Target, a CBS domain protein from Nitrosopumilaceae: MSDSEKTKISINNFMTRNIKSIQSNTSVKDASKIMYESHIPSLVVQDSEEILGIVTYEDIAVALTIYENKPETEIKEIMSSPIISVKSDASILDAVELMLAKKIHELPVIDDGKIKGIISSTDLIVLLSMINEEHLYEVVRGQISK

Starting antibody Fv, each chain numbered sequentially: VH: QVQLKESGPGLVAPSQSLSITCTVSGFSQTDLFINWVRQPPGKGLEWLGMIITGRRRYYNSALKSRLSISKDNSKSQVFLKMNSLHTDDTARYYCAREYNTALKYWGQGTTLTVSS VL: DIQMTQSPASLSASVGETVTITCRASGNIFGSLAWYQQKQGKSPQLLVYYGDDLADGVPSRFSGSGSGTQYSLKINSLQPEDFGSYYCQHYFSRSYTFGGGTKLEIK

This is the structural model for those sequences.
Amino acid sequence: MSDSEKTKISINNFMTRNIKSIQSNTSVKDASKIMYESHIPSLVVQDSEEILGIVTYEDIAVALTIYENKPETEIKEIMSSPIISVKSDASILDAVELMLAKKIHELPVIDDGKIKGIISSTDLIVLLSMINEEHLYEVVRGQISK
Amino acid sequence: QVQLKESGPGLVAPSQSLSITCTVSGFSQTDLFINWVRQPPGKGLEWLGMIITGRRRYYNSALKSRLSISKDNSKSQVFLKMNSLHTDDTARYYCAREYNTALKYWGQGTTLTVSS
Amino acid sequence: DIQMTQSPASLSASVGETVTITCRASGNIFGSLAWYQQKQGKSPQLLVYYGDDLADGVPSRFSGSGSGTQYSLKINSLQPEDFGSYYCQHYFSRSYTFGGGTKLEIK
């Protein structure tokens, strides 16, 4: 097996996060309230089966401050779109590389046009915190063992 | 059920401006993610631009100075406007709507001929 | 902007053959690639999105593959209705770019 095969951990190996979705005509105010009350950093914007985008705290901050949108503005006007996503069988490395390339912290997981979850940089930190020193040492050794 | 239909002037002289209209039906929401694509006779597809919402528009960088995309939600119409026409702008013009980021729904296209 | 290089520009094949069309992106597009079929005189039709997902109603003899900068469309056991032009298109960042196209002709 190659070293890349030995270190590949699929997105699908994580518990799928519970997803909160909002409709495209939800106000910025209502979206912010949902995010705040649910303690989540992002929402999927979805009408029926159509995934339209993702909204983050940064999107809302830019919309309200730089573009001076009113809190009543519909979320479709300010959401991150078109959506950038990974499939559930993508590796953690693929997800990290995409997050870095796009400078994003929230990455929707979509299979066959259906939202499965969101992987965040916080989820990666939580995963790392579950690795004891013995497991972490073996991961580091595997990447540097030359 | 979902339909897009382009309409335009057909024949236009060089240096003039044109407007091509895309009429969208069969969606329950506004005309999100409308793209414009053209195809010169015997050649490939060229992406022109897209409108996501009224404020968020993106254009092909080579054509940006001559293009404008706008919409009228009350009529479910999207407009492609192009200035300073050349004979090289002769092509079939399509509107297309994204569904899950890919251009799933296409109009039949309308032909624009730029000729003296 | 990311450029798409599609090859071959034209291809002749017989019914029942298997053919492969390729696209190379000038930078990583992370699977943000679609394939379209266009029959003469008709509008393009979506075949594949997200690099390897078949659109509804597309026969399973079509398959997409690839990652990073290199992507392929494979057509197994060509049928008479498969002849026409094929285009790849990326939708990764702020611009969409089509490949130059491949004309698939009956031999």
């Amino acid at each position: 097996m190659s070293d890349s095969e030995k270190t590949k951990i699929s997105i699908n190996n994580f518990m799928t996060r519970n997803i909160k979705s909002i409709q495209s005509n939800t106000s910025v105010k209502d979206a912010s309230k949902i995010m705040y009350e649910s303690h989540i950093p992002s929402l999927v914007v979805q009408d029926s089966e159509e995934i339209l985008g993702i909204v983050t705290y940064e999107d809302i901050a830019v919309a309200l401050t730089i573009y001076e949108n009113k809190p009543e503005t519909e979320i479709k006007e300010i959401m991150s779109s078109p959506i950038i996503s990974v499939k559930s069988d993508a590796s953690i490395l693929d997800a990290v590389e995409l997050m870095l390339a796009k400078k994003i912290h929230e990455l929707p997981v979509i299979d066959d046009g259906k939202i499965k979850g969101i992987i965040s940089s916080t989820d990666l930190i939580v995963l790392l915190s579950m690795i004891n020193e013995e497991h972490l040492y073996e991961v580091v050794r595997g990447q540097i063992s030359k | 059920q979902v339909q897009l239909k382009e309409s335009g002037p057909g024949l236009v002289a060089p240096s003039q401006s044109l407007s091509i209209t895309c009429t969208v039906s069969g969606f329950s929401q506004t005309d999100l993610f409308i793209n414009w694509v053209r195809q010169p006779p015997g050649k490939g597809l060229e992406w022109l631009g897209m409108i996501i919402t009224g404020r968020r528009r993106y254009y092909n960088s080579a054509l940006k100075s001559r293009l404008s995309i706008s919409k009228d939600n009350s009529k479910s119409q999207v407009f492609l406007k192009m200035n300073s026409l050349h004979t090289d702008d002769t092509a079939r013009y399509y509107c297309a709507r994204e569904y899950n980021t890919a251009l799933k729904y296409w109009g039949q296209g309308t032909t624009l001929t730029v000729s003296s | 902007d990311i450029q798409m290089t599609q090859s071959p520009a034209s291809l002749s094949a017989s019914v029942g053959e298997t053919v492969t069309i390729t696209c190379r992106a000038s930078g990583n597009i992370f699977g943000s690639l679609a394939w379209y079929q266009q029959k003469q005189g008709k509008s393009p039709q979506l075949l594949v999105y997200y690099g390897d997902d078949l659109a509804d109603g597309v026969p399973s003899r079509f398959s997409g593959s690839g990652s990073g900068t290199q992507y392929s469309l494979k057509i197994n056991s060509l049928q008479p209705e498969d002849f026409g032009s094929y285009y790849c298109q990326h939708y990764f960042s702020r611009s969409y770019t089509f490949g130059g196209g491949t004309k698939l002709e009956i031999k």

All structures and binding outcomes here are computed, not measured.

## Step 1

Does binding get worse or better on swapping heavy-chain arginine 97 to asparagine?

Prediction: Much worse, most likely.

Arg97 forms a salt bridge with target Glu50. Asparagine is shorter and neutral, and the variant cannot be placed confidently on the target, suggesting that this charge pair anchors the interface. The starting design remains the current lead.

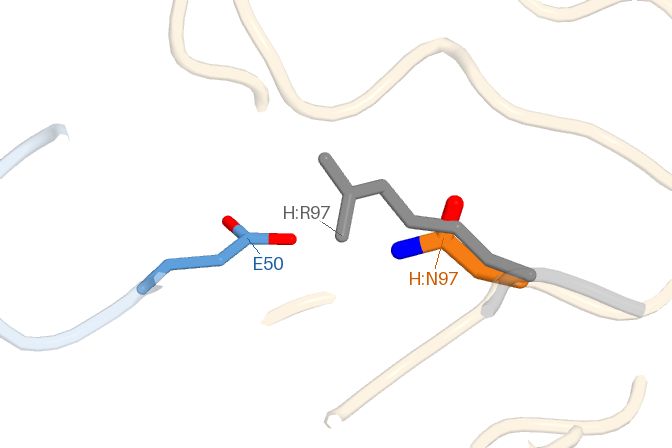
Heavy-chain arginine 97 (gray) to asparagine (orange), overlaid on the earlier pose, with target Glu50 (blue). Only one of the repeated predictions is pictured each time, with dashes for its possible hydrogen bonds; the text follows the consensus of the predictions, so the two can differ.

## Step 2

Is swapping light-chain serine 93 to aspartate likely to make the binder stickier?

Prediction: Yes, likely stickier.

Both residues only graze target Lys102, so direct contacts do not explain the gain, though a negative charge near lysine may help. The swap is kept.

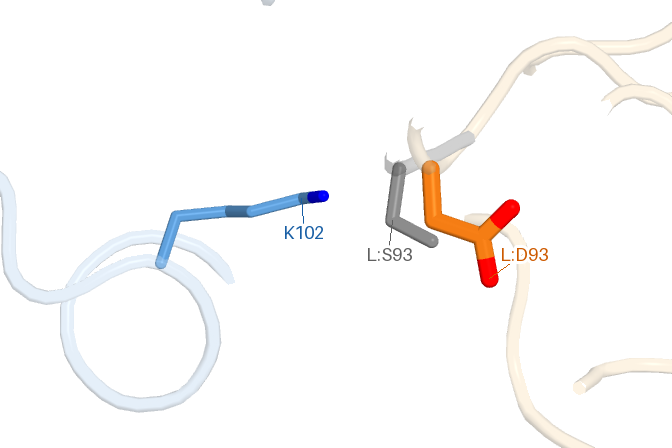
Light-chain serine 93 to aspartate, with target Lys102.

## Step 3

Does swapping heavy-chain isoleucine 52 to threonine and tyrosine 99 to lysine undermine the current lead?

Prediction: Yes, severely.

The smaller Thr52 keeps target Pro82 but loses Ser81, and Lys99 only brushes target Glu50, where tyrosine rested. Heavy-chain Phe33 also loses its packing. New polar contacts elsewhere apparently cannot compensate, and both swaps are dropped.

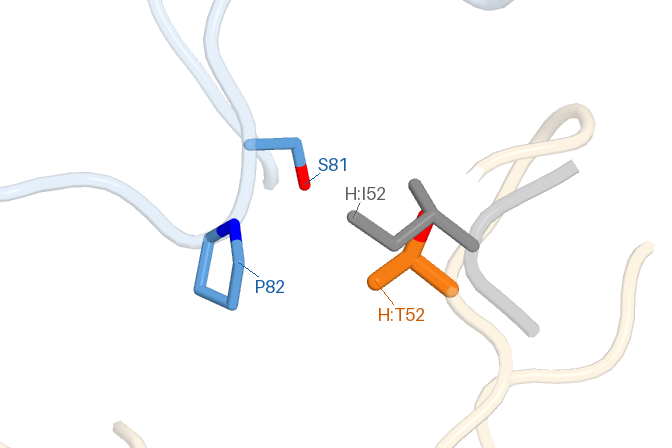
Heavy-chain isoleucine 52 to threonine, with target Ser81 and Pro82.

## Step 4

Would swapping heavy-chain threonine 53 to serine and tyrosine 99 to threonine make the antibody bind any differently?

Prediction: Yes, more weakly.

Ser53 still touches target Glu77 but loses the hydrogen bond to it, while Thr99 stays against target Glu50. The missing bond may be the cost, though neither swap is isolated. Neither is kept.

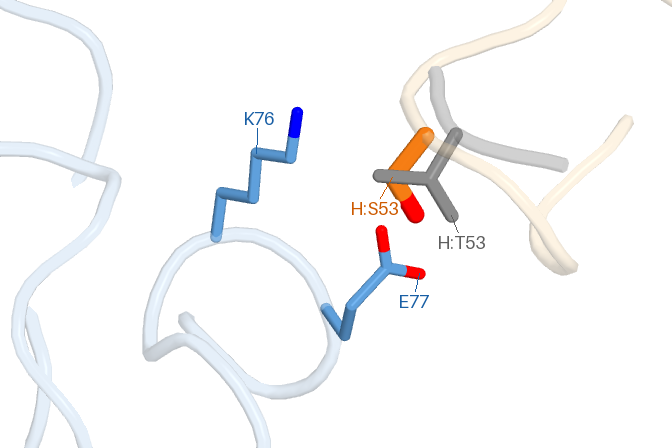
Heavy-chain threonine 53 to serine, with target Lys76 and Glu77.

## Step 5

Should we expect to keep, gain or lose binding by swapping heavy-chain threonine 53 to arginine, arginine 97 to tyrosine and asparagine 100 to threonine, plus light-chain phenylalanine 92 to isoleucine?

Prediction: Likely to lose binding.

Arg53 makes salt bridges to target Asp47 and Glu50, and Thr100 hydrogen-bonds to the backbone of target Ile51. However, Tyr97 trades its salt bridge to Glu50 for a hydrogen bond, and Ile92 scarcely reaches target Leu98 and Lys102. These losses seem to dominate, and the current lead stands.

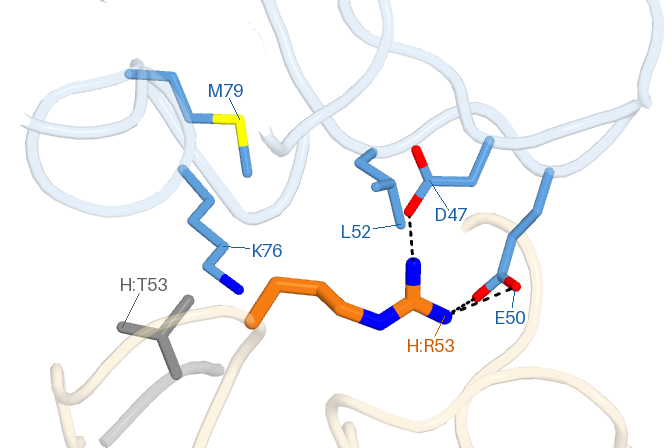
Heavy-chain threonine 53 to arginine, the old binder overlaid on the new pose, with target Asp47, Glu50, Leu52 and Lys76.

## Step 6

Is it favourable or unfavourable to swap heavy-chain tyrosine 99 to arginine and asparagine 100 to glycine, plus light-chain aspartate 53 to asparagine and phenylalanine 92 to valine?

Prediction: Strongly unfavourable.

Arg99 still meets target Glu50, while Gly100 makes no lasting contact. Asn53 gains a hydrogen bond to target Asp112 but gives up the salt bridge to Lys87, and Val92 loses the packing against target Leu98 and Lys102. Either light-chain loss could matter. The set is discarded.

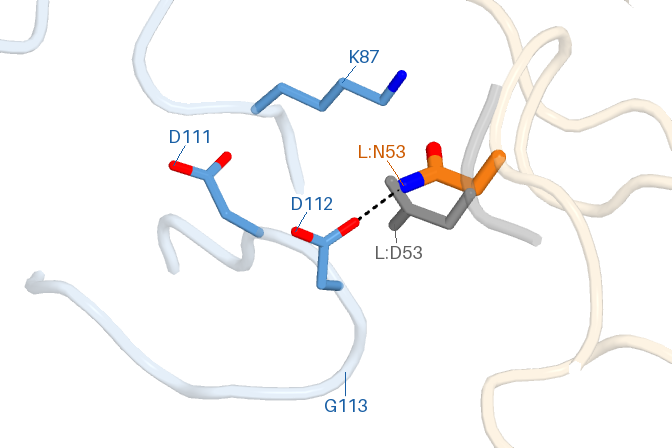
Light-chain aspartate 53 to asparagine, with target Lys87 and Asp112.

## Step 7

Does binding get worse or better on swapping light-chain tyrosine 96 to tryptophan?

Prediction: Worse, most likely.

Tryptophan lies against target Pro82, which tyrosine only skims, so the contacts do not explain the loss. Perhaps the larger ring crowds neighbouring antibody loops. Tyr96 stays.

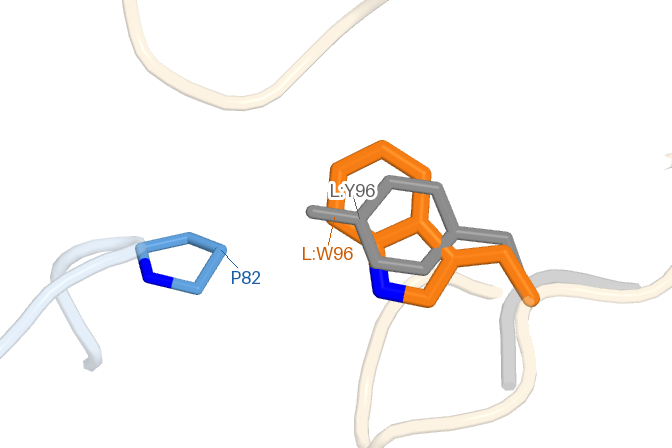
Light-chain tyrosine 96 to tryptophan, with target Pro82.

## Step 8

Is swapping heavy-chain tyrosine 58 to lysine likely to make the binder stickier?

Prediction: No, likely about the same.

Tyrosine has no persistent target contact and lysine merely brushes target Pro82, so the position looks peripheral. The current lead is unchanged.

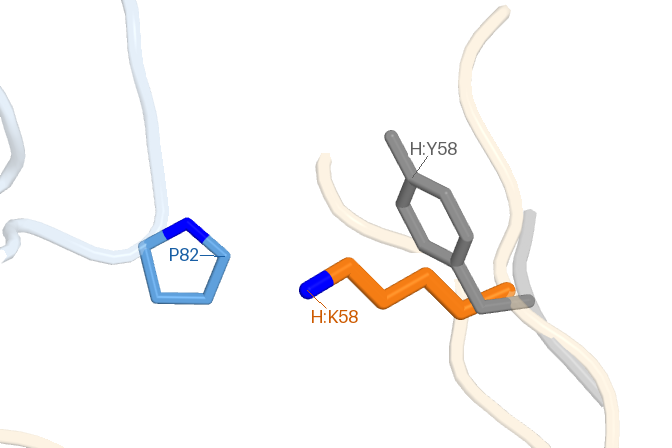
Heavy-chain tyrosine 58 to lysine, with target Pro82.

## Step 9

Does swapping heavy-chain serine 28 to valine, phenylalanine 33 to leucine and arginine 97 to valine, plus light-chain tyrosine 49 to arginine, undermine the current lead?

Prediction: Yes, badly.

No reliable bound arrangement emerges. Ser28 and framework Tyr49 have little contact to lose, but Phe33 covers target Leu52 and Ser81, and Arg97 pairs with target Glu50. Step 1 suggests that losing Arg97 could suffice. Nothing carries forward.

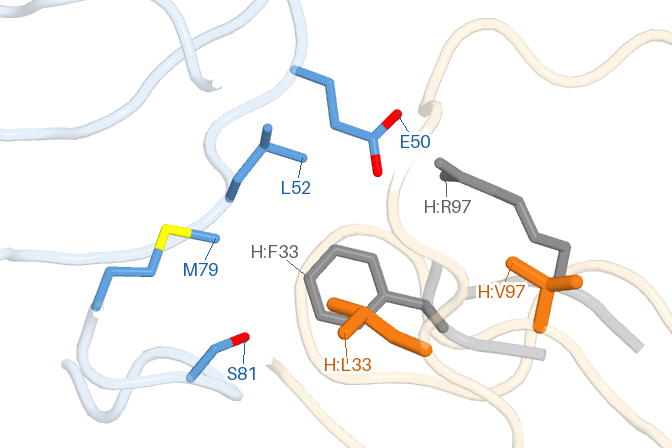
Heavy-chain phenylalanine 33 to leucine and arginine 97 to valine, with target Glu50, Leu52 and Ser81.

## Step 10

Would swapping heavy-chain threonine 30 to serine, aspartate 31 to serine, tyrosine 58 to lysine and glutamate 98 to leucine make the antibody bind any differently?

Prediction: Yes, more strongly.

Positions 30, 31 and 58 make no lasting contact before or after. In CDR-H3, Leu98 settles against target Pro82 and removes a negative charge near target Glu50. That plausibly explains the gain, although it is not tested alone. All four swaps are kept.

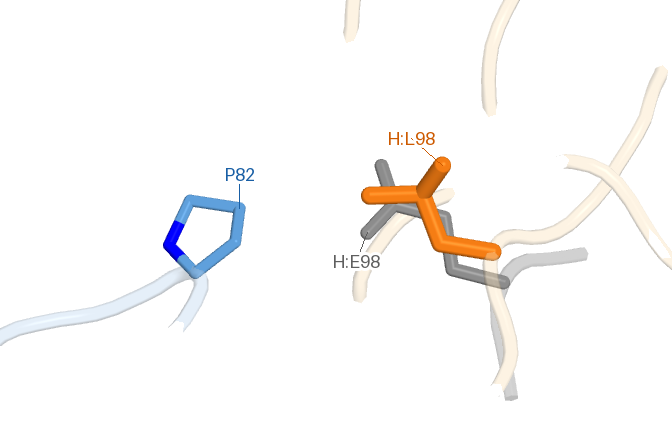
Heavy-chain glutamate 98 to leucine, with target Pro82.

## Step 11

Should we expect to keep, gain or lose binding by swapping heavy-chain tyrosine 99 to threonine and light-chain serine 32 to histidine?

Prediction: Likely to gain binding.

Thr99 eases away from target Glu50. Unlike the short serine, His32 reaches target Ile84 and hydrogen-bonds to the backbone of Ser85, and light-chain Phe92 now meets Ile84 too. This closer fit to the target strand may be the benefit, but the swaps come together. Both join the current lead.

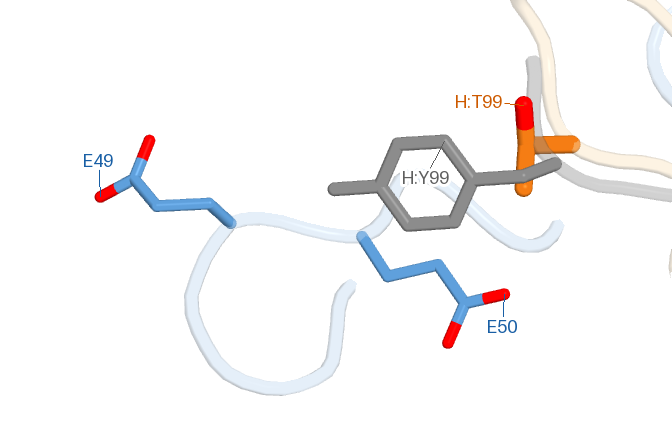
Heavy-chain tyrosine 99 to threonine, with target Glu49 and Glu50.

## Step 12

Is it favourable or unfavourable to swap heavy-chain leucine 32 to phenylalanine and isoleucine 52 to phenylalanine?

Prediction: Unfavourable.

Phe32 preserves the contact with target Leu52. Heavy-chain Phe52, however, loses isoleucine's fit against target Ser81 and Pro82, hinting that shape matters more than bulk here. Both swaps are dropped.

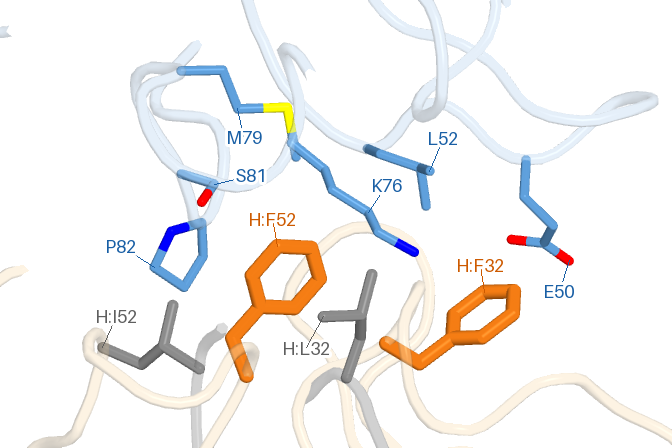
Heavy-chain leucine 32 and isoleucine 52 to phenylalanine, with target Leu52, Ser81 and Pro82.

## Step 13

Does binding get worse or better on swapping heavy-chain phenylalanine 33 to isoleucine and arginine 56 to asparagine?

Prediction: Worse, most likely.

Phe33 spans target Leu52, Ser81 and Pro82, whereas isoleucine just grazes Ser81. Asn56 loses arginine's hydrogen bonds to target Met79 and Ser81. Both replacements seem too short, and neither is kept.

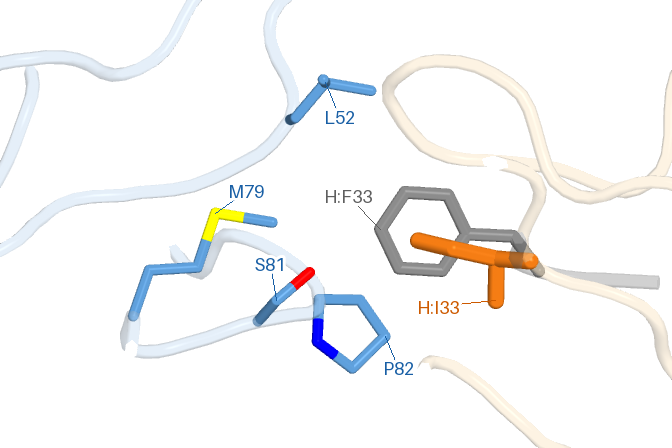
Heavy-chain phenylalanine 33 to isoleucine, with target Leu52, Ser81 and Pro82.

## Step 14

Is the binder likely to be stickier after swapping heavy-chain phenylalanine 33 to leucine and threonine 53 to lysine, plus light-chain histidine 32 to asparagine and tyrosine 50 to proline?

Prediction: No, likely far less sticky.

The variant has no dependable modelled position. Thr53 touches the target only lightly, but the other swaps remove well-packed rings: Phe33, His32 and Tyr50, the last lying along target Val86 and Lys87 and hydrogen-bonding to Ser85. No single swap can be blamed, and the current lead stands.

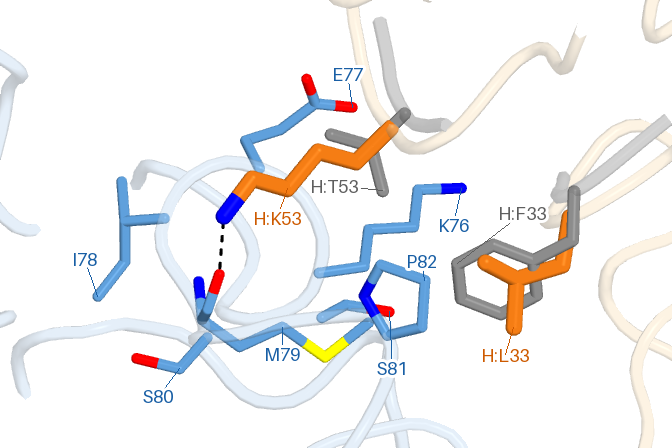
Heavy-chain threonine 53 to lysine and phenylalanine 33 to leucine, with target Lys76 through Pro82.

## Step 15

Does swapping heavy-chain arginine 56 to methionine and light-chain phenylalanine 92 to leucine undermine the current lead?

Prediction: Yes, it undermines it.

Methionine cannot donate arginine's hydrogen bonds to target Met79 and Ser81. Leu92 loses target Leu98 and its backbone hydrogen bond to Lys102. A new salt bridge between light-chain Asp93 and target Lys102 apparently falls short of compensating, and both swaps are dropped.

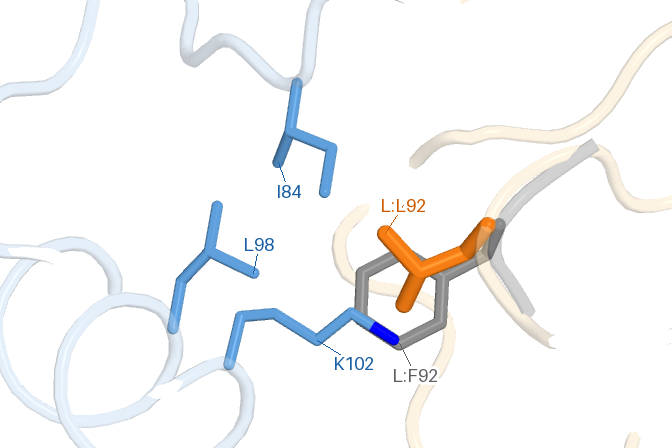
Light-chain phenylalanine 92 to leucine, with target Ile84, Leu98 and Lys102.

## What the target wants

The best design comes from step 11 and is predicted to bind far better than the start: VH: QVQLKESGPGLVAPSQSLSITCTVSGFSQSSLFINWVRQPPGKGLEWLGMIITGRRRKYNSALKSRLSISKDNSKSQVFLKMNSLHTDDTARYYCARLTNTALKYWGQGTTLTVSS VL: DIQMTQSPASLSASVGETVTITCRASGNIFGHLAWYQQKQGKSPQLLVYYGDDLADGVPSRFSGSGSGTQYSLKINSLQPEDFGSYYCQHYFDRSYTFGGGTKLEIK

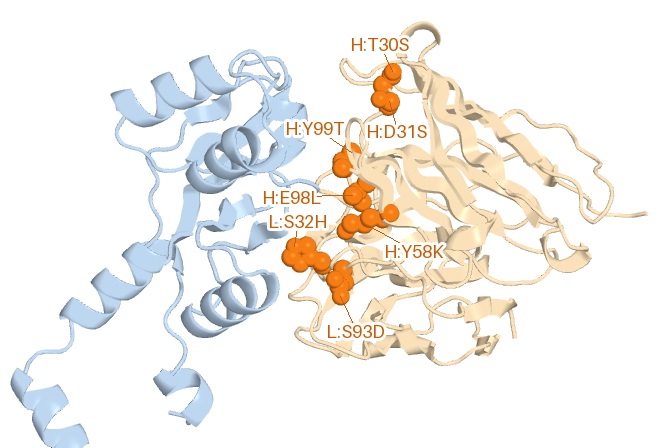
The final complex, with the target pale blue, the binder pale orange and changed side chains as orange spheres.

On the heavy chain, the predictions favour positively charged Arg97 against target Glu50, hydrophobic Phe33, Ile52 and Leu98 around target Pro82, and the long hydrogen-bond donor Arg56 beside target Met79 and Ser81.

On the light chain, they favour rings: His32 and Tyr50 along the target's Ile84 to Lys87 stretch, and Phe92 against target Leu98 and Lys102. Acidic Asp53 and Asp93 appear to suit target Lys87 and Lys102, respectively.

Many of these preferences are inferred from combined swaps. Together they argue against replacing heavy-chain Arg97, shrinking either chain's key phenylalanine, or adding bulk at heavy-chain 52 or light-chain 96, even when new contacts appear in exchange.